# Mutations in a minibinder for a NUDIX hydrolase

The target is a putative NUDIX family hydrolase from Alphaproteobacteria.

Target sequence: MSDSRRFPAQPLLGVSILCHRGDRVLLVRRGKQPFLGHWSLPGGLVELGETLRAAAERELLEETGVTAHLEGPVDVVDLIERGADGRIDAHFVLAVYTGPHSAGEPRAGDDADATAFVALDDLDALQTTPGTPARIRRLLGAG

Starting binder sequence: MRTPEEQREFERIEANYIRQSALAQFYRRFVTDEEARARAQRDLDEATREALRFLLRHMFEFLV

The two are predicted to dock like this:
């Protein structure tokens, strides 16, 4: 059995979504290791045959039960790690989508144990995954 | 699957991130000395970078 995500032959492609409603952003709380109980933006891997937009819409709906008028990608991030032996340990490209909530009320999907629109002022009171508050502030501030 | 050594390393990284995040929050709320607050933020930034690097190498599904 191989872990195809470690030492990949090709980049992996993912999406992340900042869905907002007023001054609140939609977050999901992790129900599994690592960072159990920490909040992050919804997202996931792009599946074969999907556009980036379709993946973003699918992941948002699957994880949270809501839809949004997504625009993007508003950012594309190259995440590359090279090991000490010179081999590429990981290569990930993340496309970020943003947009206002359009329909549905948050309901956690199979992979999350909670989802909610969280006021920006309340982010500091939450346990969030590494990098999440900075990403949210950057996306909204660049806006 | 993570080896026992990788699991122990992750647990250290996770614990440090949680600690530094709590400290930075405490300094923002209760400490007026700007240099002390900036130092706490720099320590959190370092813990964040370490955690993200490890997750990228070993736990790709977390990044999305």

Every structure here, and every judgment of whether a mutation strengthens, weakens or maintains binding, is computed rather than measured.

1. What happens with R2->L, in the binder's opening loop? The variant ranks higher than the starting design. Neither arginine nor leucine keeps a consistent contact with the target here, so the contacts do not explain the gain. L2 enters the parent sequence, the best design so far, from which each new variant is made and against which it is judged.

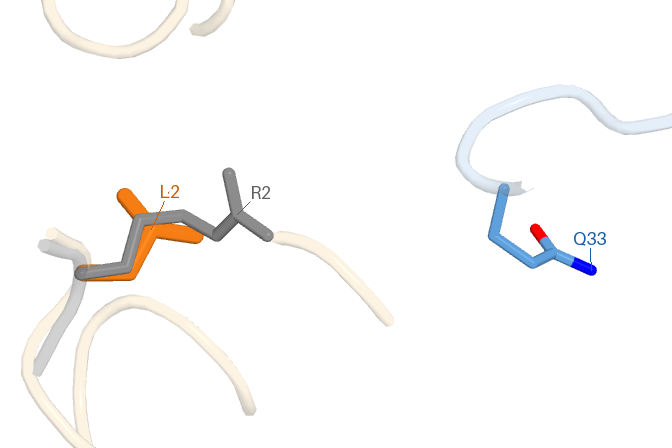
R2->L is shown with target Q33, the old side chain in gray, the new one in orange and the target in blue. Only one of the repeated predictions is pictured each time, with dashes for its possible hydrogen bonds; a bond that most other predictions lack is treated as absent in the text.

2. How does Y17->R fare in the binder's first helix? It ranks far lower and is discarded. The tyrosine rests against target F35, T129 and P130 and hydrogen bonds to the backbone of T128 and T129. With arginine, the binder cannot be placed reliably on the target. A flexible, charged side chain is probably a poor substitute for a ring lying between these target loops.

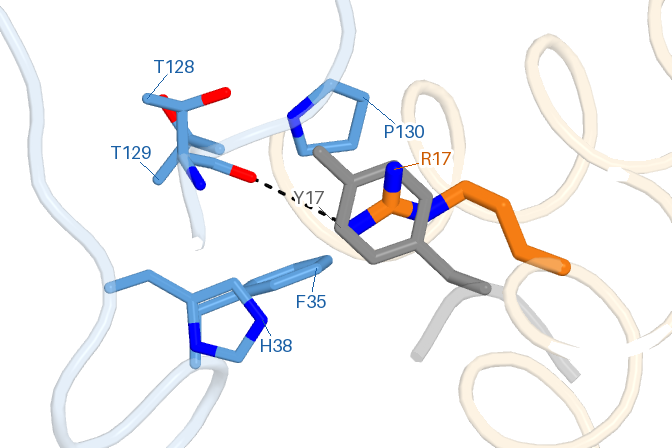
Y17->R is shown among target F35, H38, T128, T129 and P130.

3. What about Y17->M at the same position? This too ranks far lower, with no dependable model of the complex, and Y17 stays. Methionine is hydrophobic but has neither the ring nor the hydroxyl, which suggests that a greasy side chain alone does not satisfy the site between target F35 and P130.

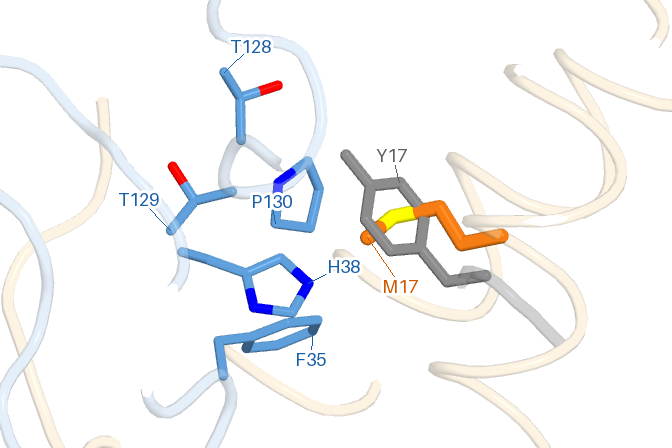
Y17->M appears with target F35, H38 and T128 through P130.

4. What does E61->G do in the binder's C-terminal tail? The ranking is essentially unchanged, and the parent sequence keeps E61. Neither residue has a persistent target partner in this round. Binder F60 loses its contact with target R6, apparently at little cost.

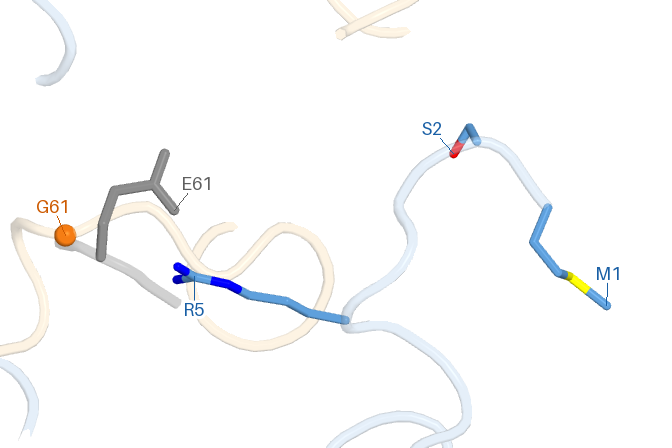
E61->G is drawn with target M1, S2 and R5.

5. Where does F62->A, one step along the tail, leave the design? It ranks higher, and A62 is carried forward. Phenylalanine touches target R30 and P34, whereas alanine reaches only P34, and binder F60 again lets go of target R6. The lost contacts do not account for a gain, but the ring may be bulkier than this spot comfortably allows.

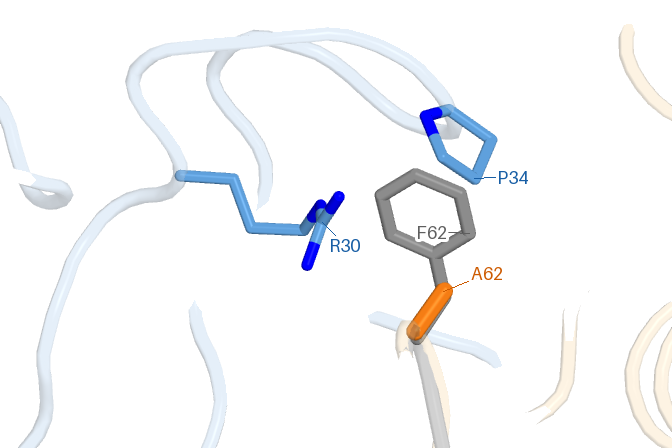
F62->A is shown beside target R30 and P34.

6. What follows from combining R57->Y in the second helix with F60->E in the tail? The pair ranks far lower, and neither mutation is kept. In the parent sequence, R57 forms salt bridges with target E81 and D89, while F60 lies against target R5, L12, L45 and F92. The variant has no trustworthy bound arrangement. Losing the salt bridges or putting a carboxylate on a mostly hydrophobic patch could be responsible, and this round cannot separate the two.

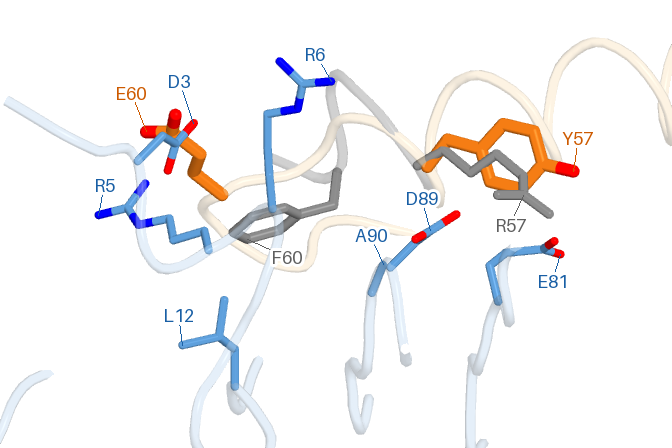
R57->Y and F60->E are overlaid on the earlier design's pose, with target R5, L12, E81 and D89.

7. Does L55->M, in the second helix, change the ranking? It comes out about level, so L55 remains. Leucine contacts target P34 and F35, and methionine contacts F35 and P130, while binder Q25 gains a hydrogen bond to the backbone of target L126. Exchanging one proline contact for another looks like an even trade between similarly sized hydrophobic residues.

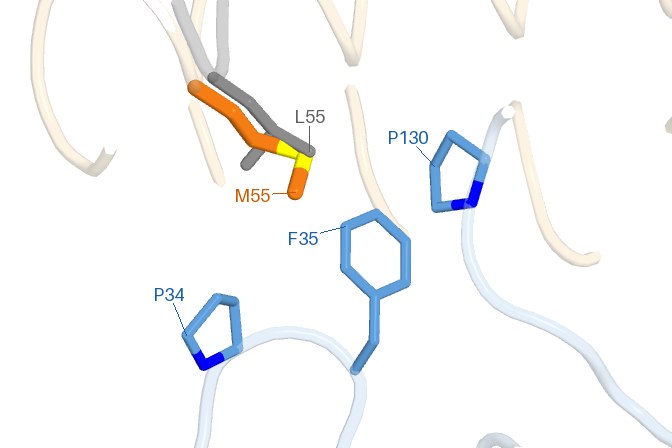
L55->M is shown with target P34, F35 and P130.

8. How do L56->R in the second helix and V64->Q at the tail's tip perform together? They rank far lower and are both dropped. L56 sits against target L79, I80, E81 and A90, and V64 against target G43, G44 and F92. The variant's placement is too uncertain to yield new contacts. Both mutations bring polar groups to largely nonpolar surfaces, so either or both could be at fault.

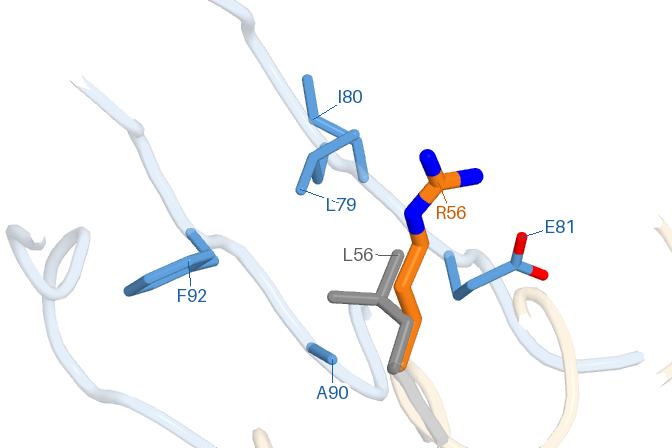
L56->R is laid onto the earlier design's pose, beside target L79, I80, E81, A90 and F92.

9. What is the effect of two tyrosines in the tail, A62->Y and V64->Y? The design ranks lower, leaving the parent sequence as it is. Y62 gives up alanine's contact with target P34, and Y64 meets target L94 instead of G43, G44 and F92. Binder H58 gains a contact with target R6, but L56 loses target I80 and R57 loses its salt bridge to target E81. The rings may displace the tail and the adjoining helix, though their separate effects are unknown.

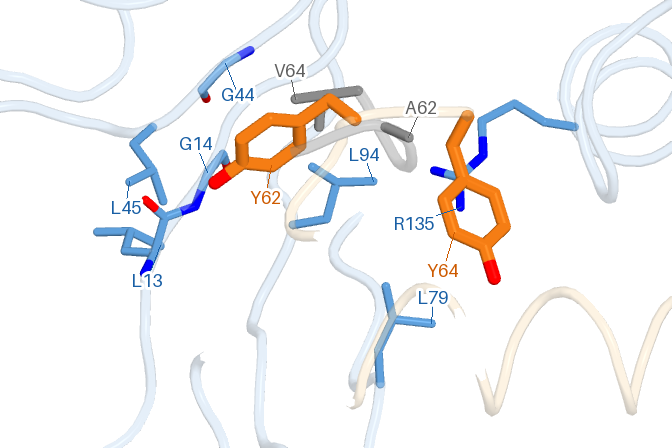
V64->Y and A62->Y are shown with the old binder laid onto the new pose, alongside target G44, L45, L79 and L94.

10. How does Y17->F compare with the parent sequence? It ranks far lower, without a reliable binding mode, and tyrosine is retained. Phenylalanine preserves the ring and removes only the hydroxyl. Since arginine and methionine also fall short, the likeliest reading is that the site needs a ring holding a hydroxyl toward the backbone of target T128 and T129.

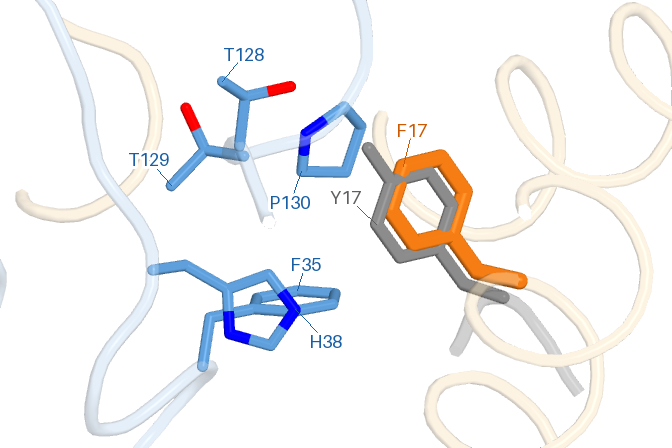
Y17->F is drawn with target F35, H38, T128, T129 and P130.

11. What comes of A62->G in the tail? Glycine ranks lower, so alanine stays. Alanine's contact with target P34 gives way to glancing touches on R30, P34 and T129. Binder F60 also loses target L12, and V64 loses target F92. Alanine may strike a balance here, being less bulky than a ring while restraining the backbone more than glycine.

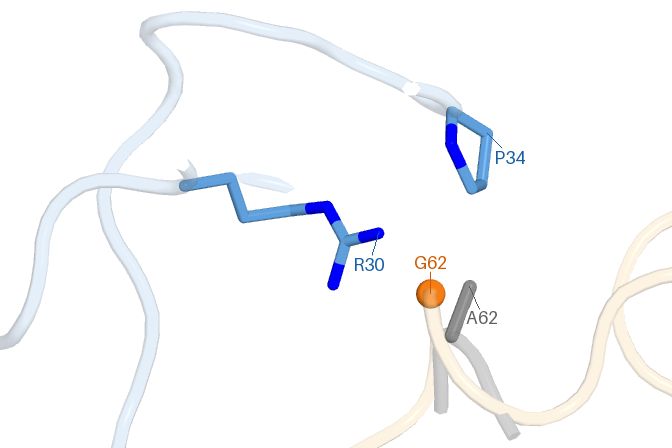
A62->G appears next to target R30 and P34.

12. How does the design respond to F60->P, near the start of the tail? It ranks far higher, and P60 joins the parent sequence. Phenylalanine touches target R5, L12, L45 and F92, of which proline keeps only L12, so added contact is not the explanation. Proline restricts backbone rotation and may hold the tail in a shape that suits the target.

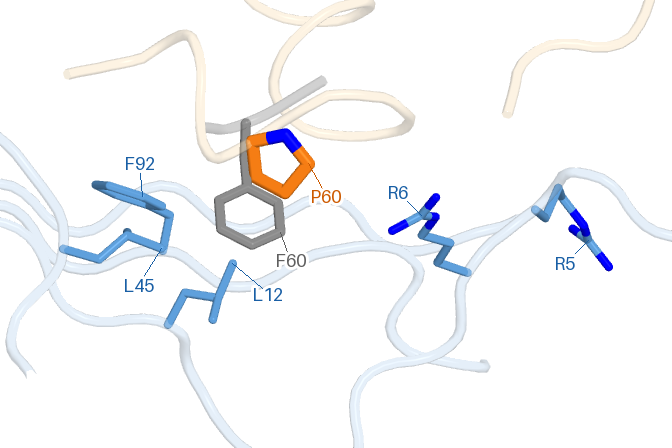
F60->P is shown with target R5, R6, L12, L45 and F92.

13. What results from Q25->R in the first helix together with R57->Y in the second? The pair ranks higher, and both are adopted. R25 keeps glutamine's contact with target D124 and its hydrogen bond to the L126 backbone, losing the bond to D124 but leaning against L126. Y57 trades the salt bridges with target E81 and D89 for close contact with R5, E81 and D89, plus a main-chain hydrogen bond with target R6. Binder R28 also reaches target R137. Neither mutation can be credited alone, but the result points toward F60->E as the problem in round 6, allowing for the different parent sequence.

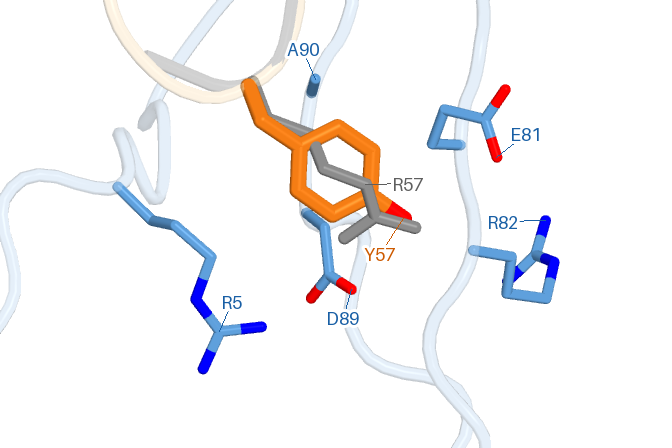
R57->Y is shown among target R5, E81, R82, D89 and A90.

14. Where does L56->K rank on its own? Far lower, and leucine is kept. Lysine forms a salt bridge with target E81 but abandons leucine's contacts with L79, A90 and F92. Binder V64 picks up target L94, while R25 loses its hydrogen bond to target L126, and R28 and R29 lose target R137 and D124 respectively. An ion pair seems unable to repay the loss of hydrophobic contact here, which is also consistent with round 8.

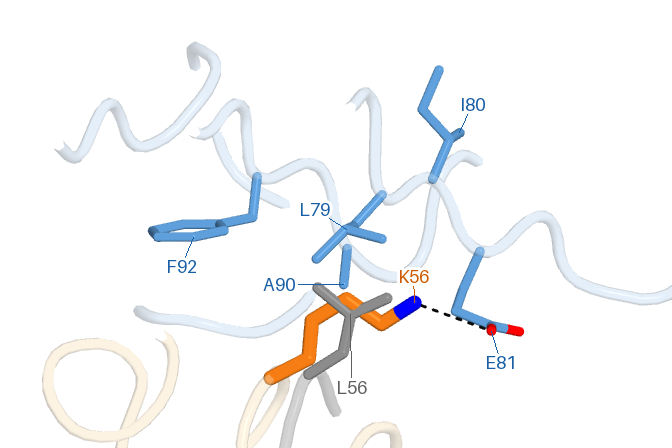
L56->K appears with target L79, I80, E81, A90 and F92.

15. What does V64->I do at the end of the tail? The variant ranks far lower, so V64 stays. Isoleucine retains target G44 and F92, loses G43 and adds L45 and L94. Elsewhere, binder L56 gains target E81 and R28 loses target R137. These contacts do not readily explain so large a drop, though the extra carbon may stop the tip from sitting close to the target's glycines.

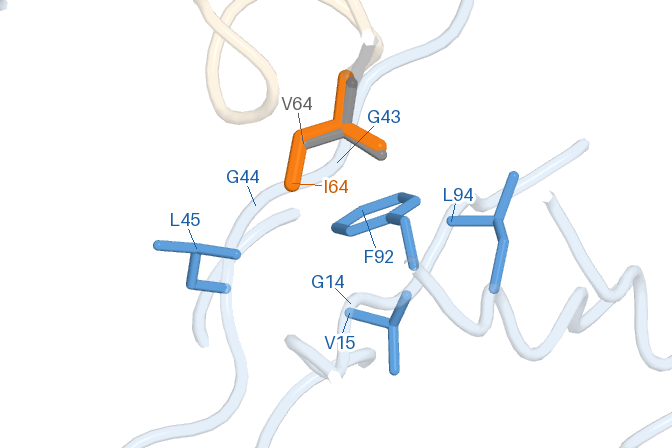
V64->I is drawn with target G43, G44, L45, F92 and L94.

16. How does the neighboring mutation L63->Y turn out? It ranks far lower and is not carried forward. Tyrosine keeps leucine's contact with target F92 and adds L79, but binder Y57 loses target E81 and R28 loses target R137. A larger side chain with a polar tip may fit this hydrophobic patch only by shifting the rest of the binder.

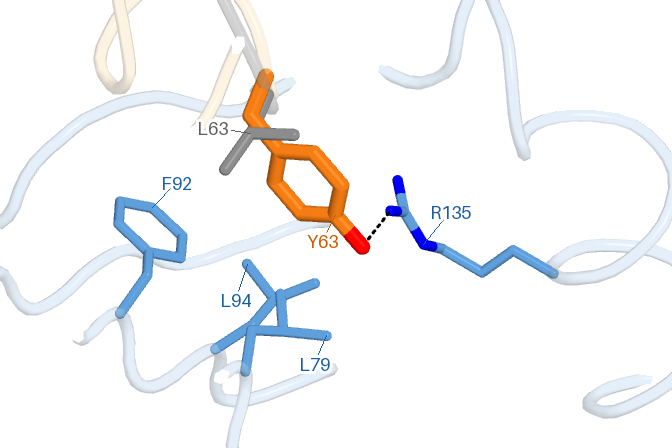
L63->Y is shown with target L79, F92, L94 and R135.

17. What is the result of T3->S in the opening loop? The two designs rank about equally, and T3 remains. Threonine only grazes target D3, and serine only grazes target S2, so the missing methyl group probably matters little at this edge of the interface.

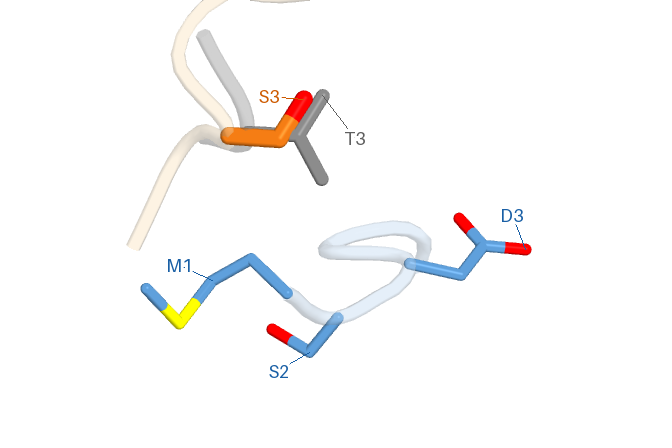
T3->S appears beside target M1, S2 and D3.

18. How does M59->A fare, just after the second helix? Alanine ranks far lower, and the parent sequence keeps methionine. Both touch target P34. With alanine, however, binder R25 lets go of target L126 and R28 no longer lies against target D124, while L56 and L63 gain target E81 and L79. The longer side chain may cover P34 more fully and help set how the whole binder sits.

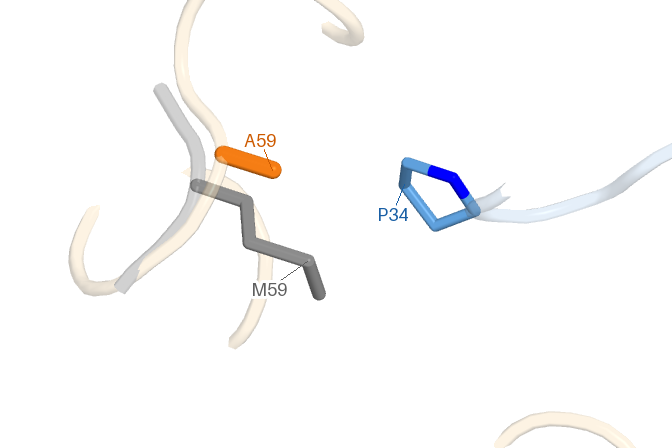
M59->A is shown against target P34.

19. What happens with I18->P in the first helix? It ranks far lower and is set aside. Isoleucine contacts target H38, while the proline variant has no well-defined position on the target. Proline lacks the backbone NH that helical hydrogen bonding requires, so it probably distorts the helix right beside binder Y17, a cost it avoids in the loop at position 60.

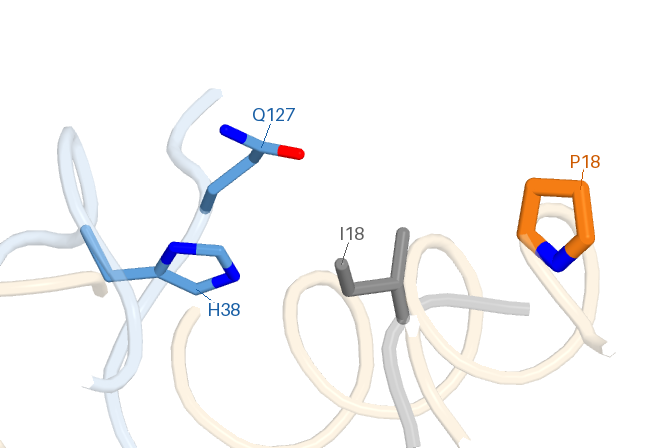
I18->P is overlaid on the earlier design's pose, with target H38 and Q127.

The best design overall comes from round 13. It carries R2->L, Q25->R, R57->Y, F60->P and F62->A, ranks far higher than the starting design, and has a confidently predicted interface.

Final binder sequence: MLTPEEQREFERIEANYIRQSALARFYRRFVTDEEARARAQRDLDEATREALRFLLYHMPEALV

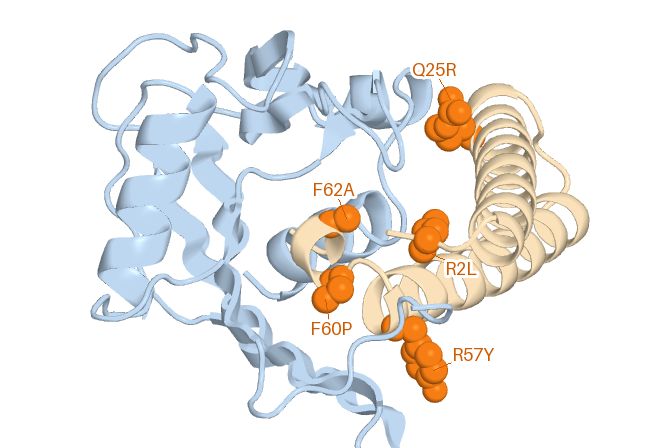
The whole final complex shows the target in pale blue and the binder in pale orange, with side chains that differ from the start as orange spheres.

Against this target, the predictions favor a tyrosine at binder position 17, lying between target F35 and P130 and hydrogen bonding to the backbone of T128 and T129. They also favor hydrophobic side chains of particular sizes: L56 and L63 around target F92, V64 against target G43 and G44, and M59 on target P34. Position 55 accepts leucine or methionine. The tail does best with proline at 60 and alanine at 62, although both touch less of the target than the phenylalanines they replace. R25 and Y57 are favored as a pair, and L2 is favored for no evident structural reason.

The predictions go against replacing Y17, even with phenylalanine, and against proline at 18, a positive charge at 56, alanine at 59, glycine or a bulky ring at 62, and larger residues at 63 and 64. Glutamate at 60 and glutamine at 64 are suspect, but appear only alongside other mutations. Throughout, an added contact or salt bridge is a poor guide to predicted binding when it comes at the expense of an existing hydrophobic fit.